Side-chain changes in a minibinder against a HicA family toxin

A patch of β-strands and an adjoining loop poses an awkward chemical problem: a binder must cover nonpolar rings while accommodating the polar backbone and side chains beside them. Here the patch belongs to a type II toxin-antitoxin system HicA family toxin from a Nitrospirota bacterium, and the binder is a helical protein of 84 residues. All structures and effects on binding are computed rather than measured.

Target sequence: MAKLRDLLAFLRAKGWSEYRHENGSHRVWGHPDGRQITIAIHPGKEIDRPTLAKILKQAGYSLKEFWNR

Starting binder: SRRRRRFRRVAKQIIELLKSGEGQESFARAAINFMKSKRELDEFVNIFEEEIEKAIRKGKISKRQARRIIRIVKREVRRAKRRM

The two are predicted to dock like this:
């Protein structure tokens, strides 16, 4: 389990920024190299390991990179 | 093309991040520094200006916001060209 805040801080440290809010819980994050990912955000909830791994993989990172931050 | 689609995405990202006044000039600088030649920078500027015009037409930014965003982007493009 991981806190949403820690995931978002990790992504920002890697150069990602949230630039668009879509309907519902979906937020679009972009990277300066032109990539983008969509993250479903549920405030106040921790993120389970499978969901964390999926988001990180979309952004091009491993769980190991996240835990060693 | 894949490059044009990527440049359009980057242009939209820059516009959204800078329009709030909490702009991320560092994001714009980083994005422009990923471009590999003066030709790519010129292509990006053309696409960026198209996206600015669309954003104005859709009411997403004002002409004043557009002028500020354009000034920032063109400054960073000039800086990048000097390093090439």
């Amino acid at each position: 389990m991981a806190k949403l805040r820690d995931l978002l801080a990790f992504l920002r440290a890697k150069g990602w920024s949230e630039y668009r809010h879509e309907n519902g819980s979906h937020r679009v994050w972009g990277h300066p190299d032109g990539r983008q990912i969509t993250i479903a955000i549920h405030p106040g909830k921790e993120i389970d390991r499978p969901t964390l791994a999926k988001i990180l993989k979309q952004a091009g990172y491993s769980l190991k990179e996240f835990w060693n931050r | 093309s894949r490059r044009r689609r990527r440049f359009r995405r980057v242009a939209k990202q820059i516009i959204e991040l800078l329009k709030s006044g909490e702009g991320q000039e560092s994001f714009a600088r980083a994005a422009i520094n990923f471009m590999k030649s003066k030709r790519e920078l010129d292509e990006f500027v053309n696409i960026f200006e198209e996206e600015i015009e669309k954003a104005i037409r859709k009411g997403k930014i004002s002409k004043r916001q557009a002028r500020r965003i354009i000034r920032i982007v063109k400054r960073e493009v000039r800086r990048a060209k000097r390093r090439m």

In the starting design, the first baseline, binder helix 1 meets target Ser17, Tyr19 and Gly34 through Gln36, while helix 2 covers the loop around target Pro32. Each round makes one change to the baseline, the best binder so far.

In round 1, the A31L variant is predicted to bind the target far worse. Binder Ala31, in helix 2, rests on target Pro32. With leucine the binder cannot be placed reliably, so crowding against the proline is only an inference.

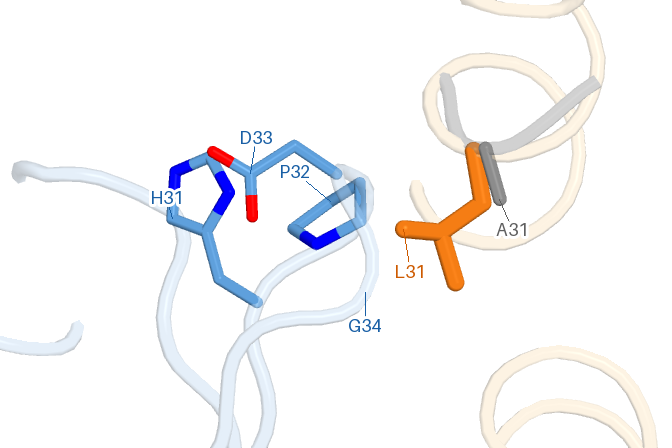
A31L laid onto the earlier pose, with the old side chain gray, the new one orange, and target His31, Pro32, Asp33 and Gly34 blue. Dashes in these pictures mark polar contacts in a single prediction; some don't hold up in repeat predictions, and the text doesn't count them.

In round 2, predicted binding for E16A is better than that of the baseline. Both glutamate and alanine at this helix 1 position lie against target Tyr19. Alanine may keep that contact without the cost of drawing a carboxylate partly out of water. E16A is carried forward.

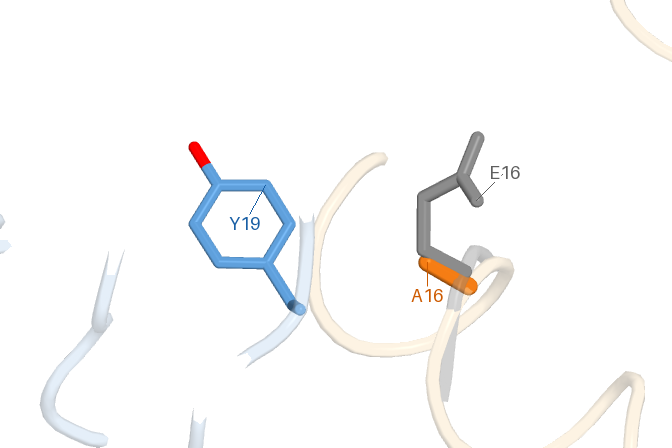
E16A beside target Tyr19.

Introduced in round 3, Q13T is a large setback for predicted binding. In the new baseline, binder Gln13 reaches from helix 1 to target Tyr19 and Gly30. The shorter threonine meets only Tyr19, and may leave its hydroxyl without a partner.

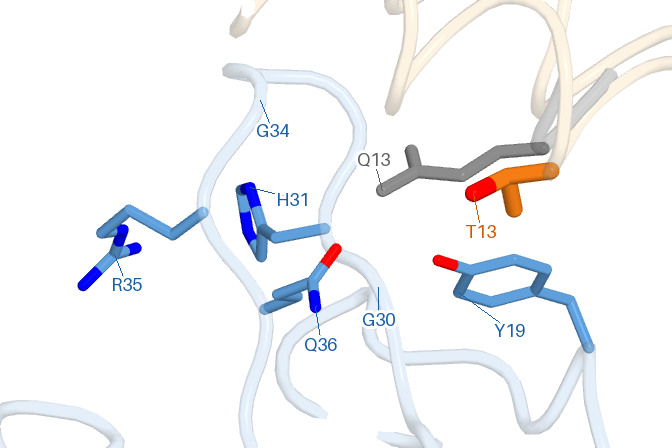
Q13T with target Tyr19, Gly30 and Gly34.

Round 4 makes the change R9L, and the computed outcome is a decline in binding. Binder Arg9 hydrogen-bonds to the backbone of target Gly34 and lies along target Gln36. Leucine only grazes both, and its lack of a side-chain donor probably explains the loss.

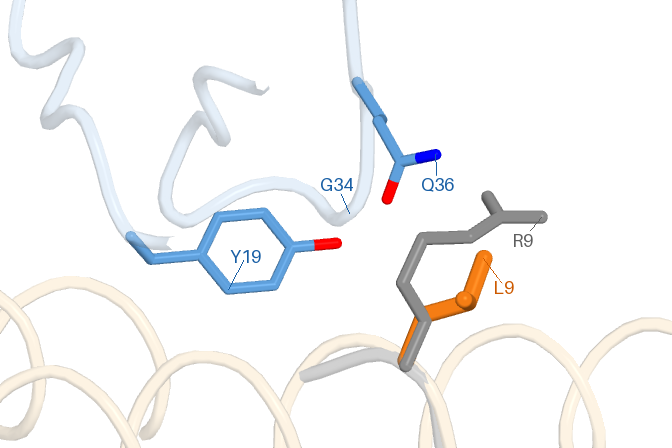
R9L with target Tyr19, Gly34 and Gln36.

Round 5 examines I70L, which is predicted to do little to binding and is not kept. Neither side chain at this helix 4 position makes lasting contact with the target, consistent with a mild exchange away from the interface.

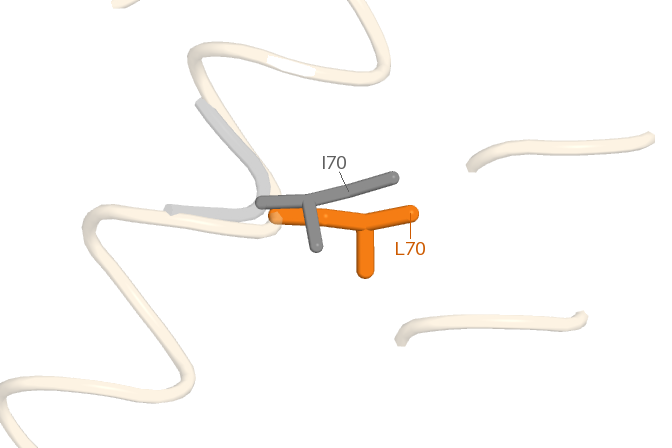
I70L, with no target residue near enough to be drawn.

In terms of modelled binding, Q13V in round 6 is about level with the baseline, which stands. Valine keeps target Tyr19 but not Gly30, and binder Leu17 loses its contact with that tyrosine. Since valine and threonine are similar in shape, threonine's penalty more likely reflects its hydroxyl than its short reach.

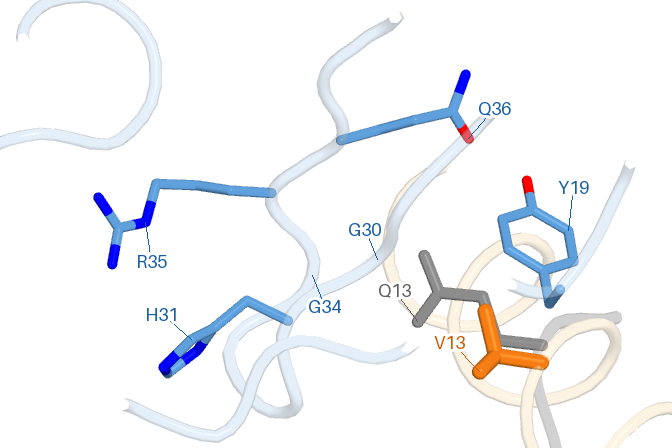
Q13V with target Tyr19, Gly30 and Gly34.

In round 7, the A30Y variant is expected to bind far worse. Binder Ala30 sits against target Pro32, as does the tyrosine. The contacts do not explain the drop, though a large ring may keep helix 2 from seating closely.

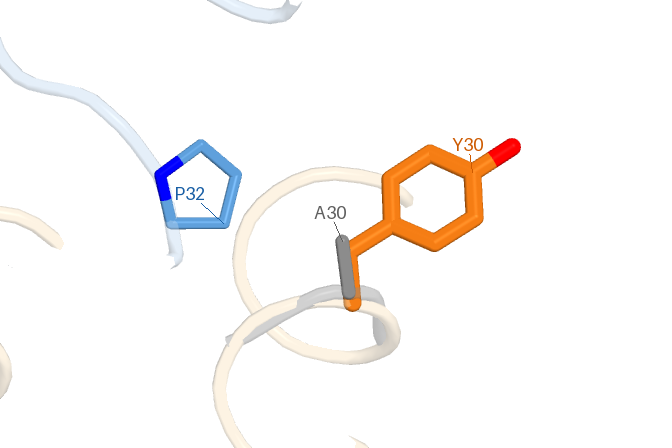
A30Y beside target Pro32.

In round 8, predicted binding for R6N is worse than that of the baseline. Binder Arg6 and its replacement both merely brush target Asp33 and Gly34. One possible cause is the loss of a longer-range attraction between arginine and the aspartate.

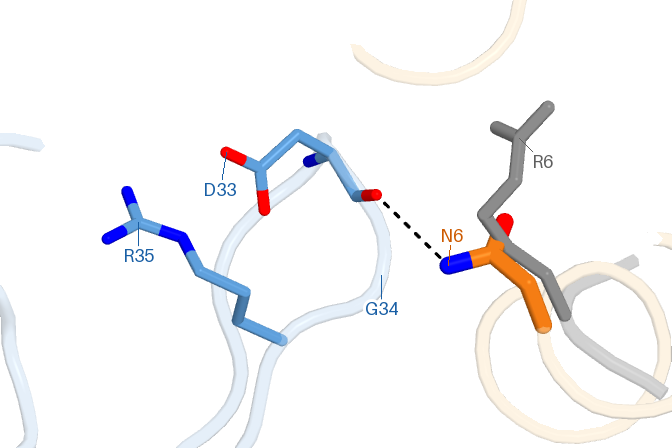
R6N with target Asp33, Gly34 and Arg35.

Introduced in round 9, Q13M is a large improvement for predicted binding. Methionine retains glutamine's contacts with target Tyr19 and Gly30 and adds target Gly34. Glycines leave the backbone uncovered, and a long, flexible, nonpolar side chain plausibly settles over them with no amide to desolvate. The baseline becomes Q13M/E16A.

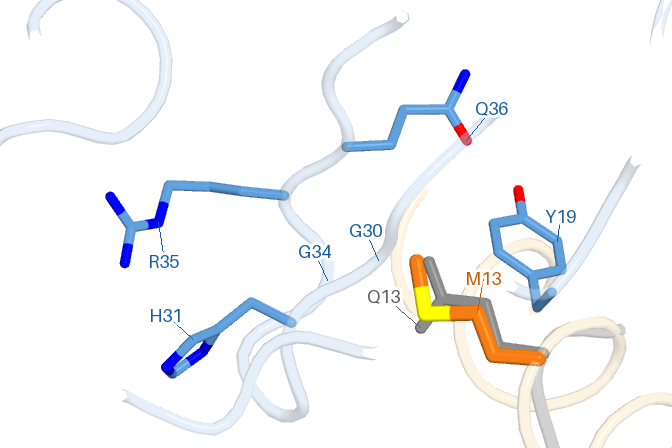
Q13M with target Tyr19, Gly30 and Gly34.

Round 10 makes the change L17W, and the computed outcome is a steep decline in binding. Tryptophan touches target Ser17 and Tyr19, as binder Leu17 does, but binder Phe27 loses target Ser17 and Gly30. The bulky indole appears to displace this neighbor.

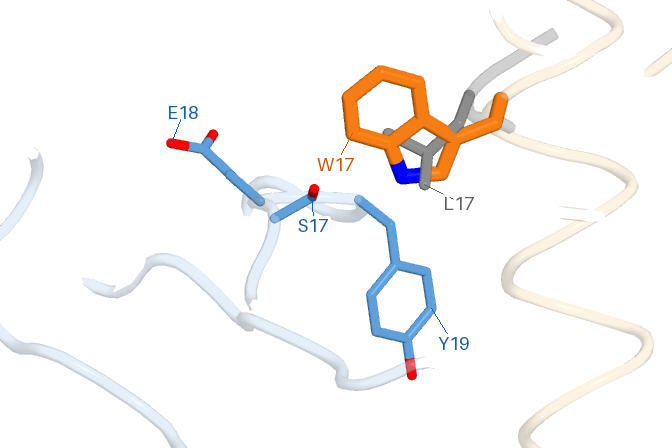
L17W with target Ser17, Glu18 and Tyr19.

Round 11 examines M13W, which is predicted to reduce binding sharply. Tryptophan keeps methionine's partners, adds target Arg35 and Gln36, and hydrogen-bonds to target Tyr19. However, binder Arg9 loses its contact with Gln36, suggesting that the rigid ring spreads at the expense of the surrounding fit.

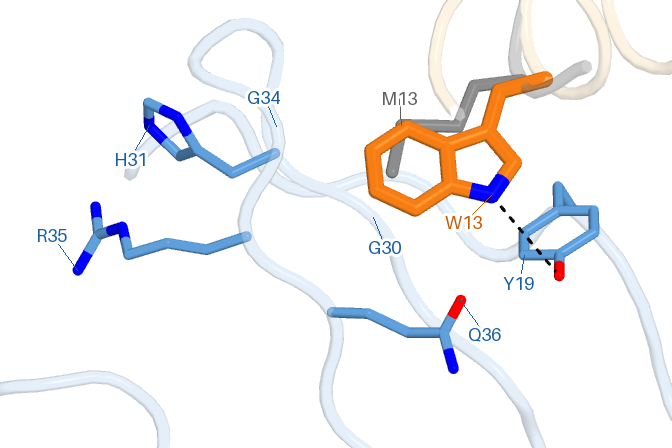
M13W with target Tyr19, Gly30, Gly34, Arg35 and Gln36.

In terms of modelled binding, K12V in round 12 is neither a clear gain nor a clear loss, and it is not kept. Binder Lys12 skims target Tyr19, whereas valine sits against it. Meanwhile binder Arg6, which rests on target Gly34 in this baseline, loses that contact, so the effects may cancel.

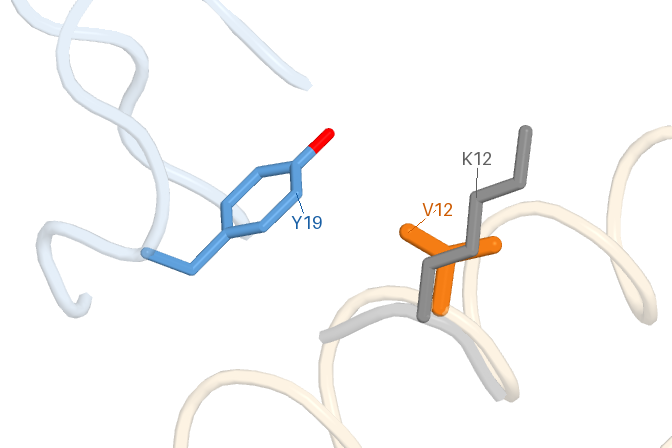
K12V beside target Tyr19.

In round 13, the Q24R variant is expected to bind about as well as the baseline, which stays. Gln24, in a binder loop, hardly reaches target Ser17, and arginine finds no stable partner. There seems to be little here to lose.

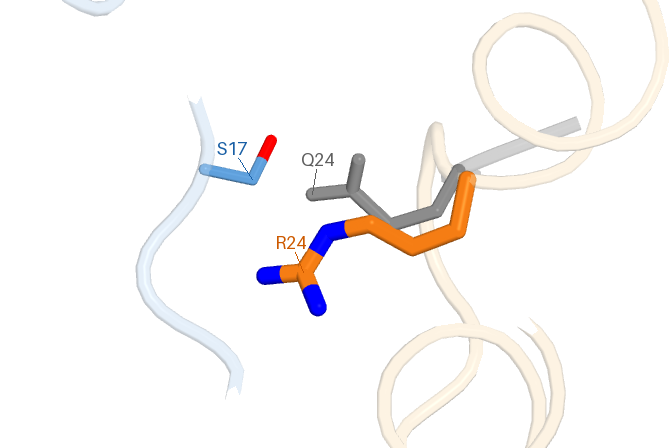
Q24R near target Ser17.

In round 14, predicted binding for L17E is far worse than that of the baseline. Glutamate keeps target Tyr19 but loses target Ser17, and other contacts rearrange. Binder Arg9 gives up both its hydrogen bond to target Gly34 and its contact with target Gln36, binder Arg6 moves from Gly34 to target Asp33, and binder Phe27 picks up Tyr19. A charge in place of leucine probably resists burial and shifts the pose.

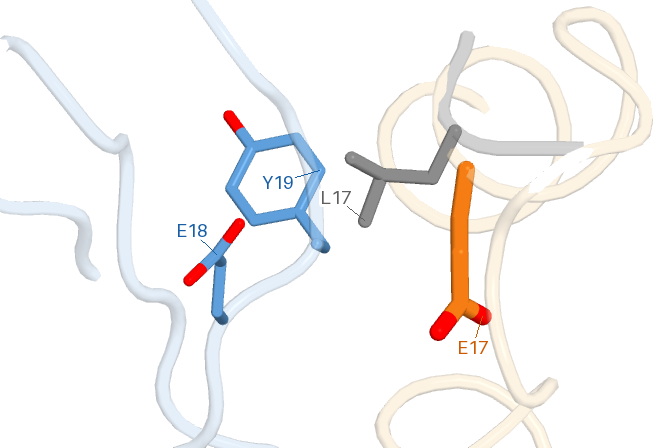
L17E with target Glu18 and Tyr19, the old binder laid onto the new pose.

Introduced in round 15, K12D is roughly neutral for predicted binding and is not kept. Aspartate, like lysine, makes only glancing contact with target Tyr19. Tolerance of a charge reversal suggests a position that faces mostly solvent.

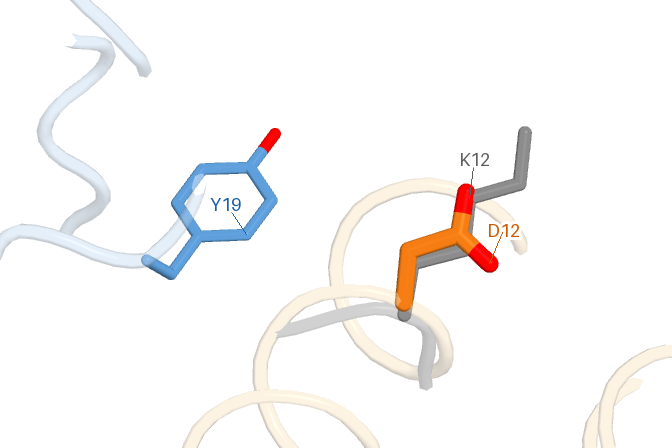
K12D near target Tyr19.

Round 16 makes the change M13Y, and the computed outcome is a large decline in binding. Tyrosine retains target Tyr19, Gly30 and Gly34 and adds hydrogen bonds to the backbone of target Gly34 and Arg35. As with tryptophan, binder Arg9 loses target Gln36, and the new bonds apparently cannot pay for fitting a ring here.

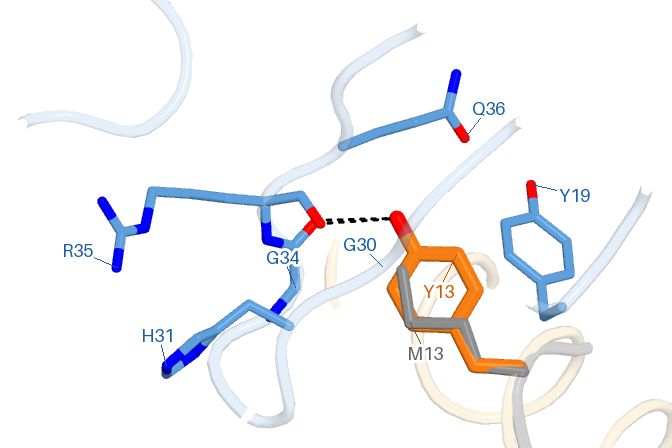
M13Y with target Tyr19, Gly30, Gly34, Arg35 and Gln36.

Round 17 examines A31Y, which is predicted to weaken binding greatly. Tyrosine still meets target Pro32, but binder Arg6, Phe27 and Phe34 lose target Gly34, Ser17 and His31, respectively. Together with A31L, this suggests that bulk here pries the surfaces apart.

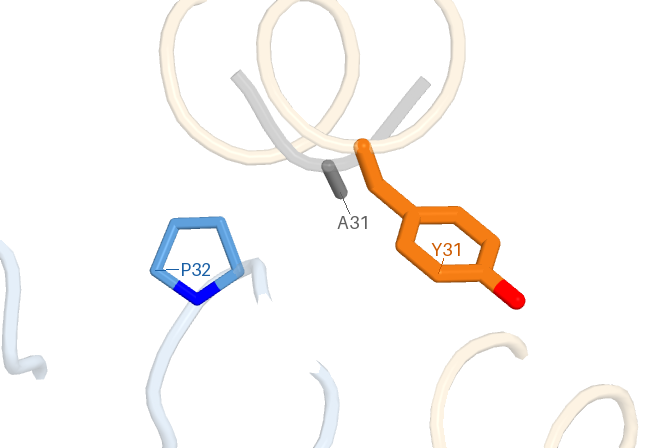
A31Y beside target Pro32.

In terms of modelled binding, F27A in round 18 is a long step backward from the baseline. Binder Phe27 spans target Ser17, Gly30, His31 and Pro32, whereas alanine scarcely reaches Ser17. Binder Met13 also trades target Gly34 for His31, perhaps drifting toward the space vacated by the ring.

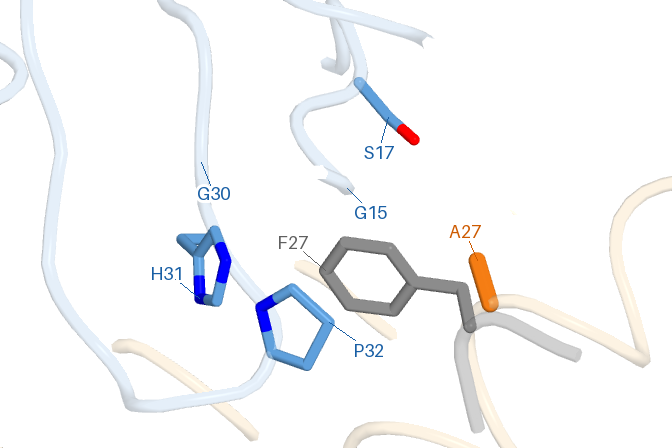
F27A with target Ser17, Gly30, His31 and Pro32.

The best design overall is Q13M/E16A, which has a confidently modelled interface and is predicted to bind far better than the start.

Final binder: SRRRRRFRRVAKMIIALLKSGEGQESFARAAINFMKSKRELDEFVNIFEEEIEKAIRKGKISKRQARRIIRIVKREVRRAKRRM

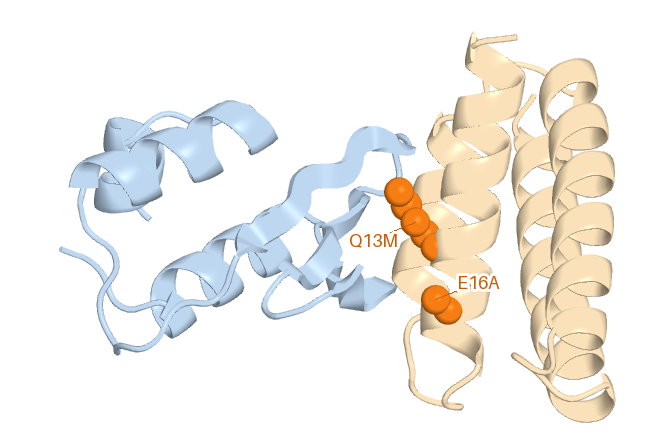
The final complex, with the target pale blue, the binder pale orange and the Q13M/E16A side chains as orange spheres.

The predictions favor a close, largely nonpolar fit over target Tyr19, Gly30 and Pro32. On binder helix 1, this means flexible methionine at position 13, alanine rather than glutamate at 16, and leucine at 17. Arginines are favored at 9, to hydrogen-bond to the backbone of target Gly34, and at 6, near target Asp33. On helix 2, the preference is for a broad phenylalanine at 27 and small alanines at 30 and 31 against the proline; binder Phe34 also covers this loop, but its contribution is untested. Binder positions 12, 24 and 70 tolerate the changes tried. The predictions disfavor threonine or large aromatic rings at 13, negative charge or extra bulk at 17, loss of the ring at 27, and large side chains at 30 or 31. Added contacts and hydrogen bonds are no guarantee of better predicted binding when neighboring residues lose theirs.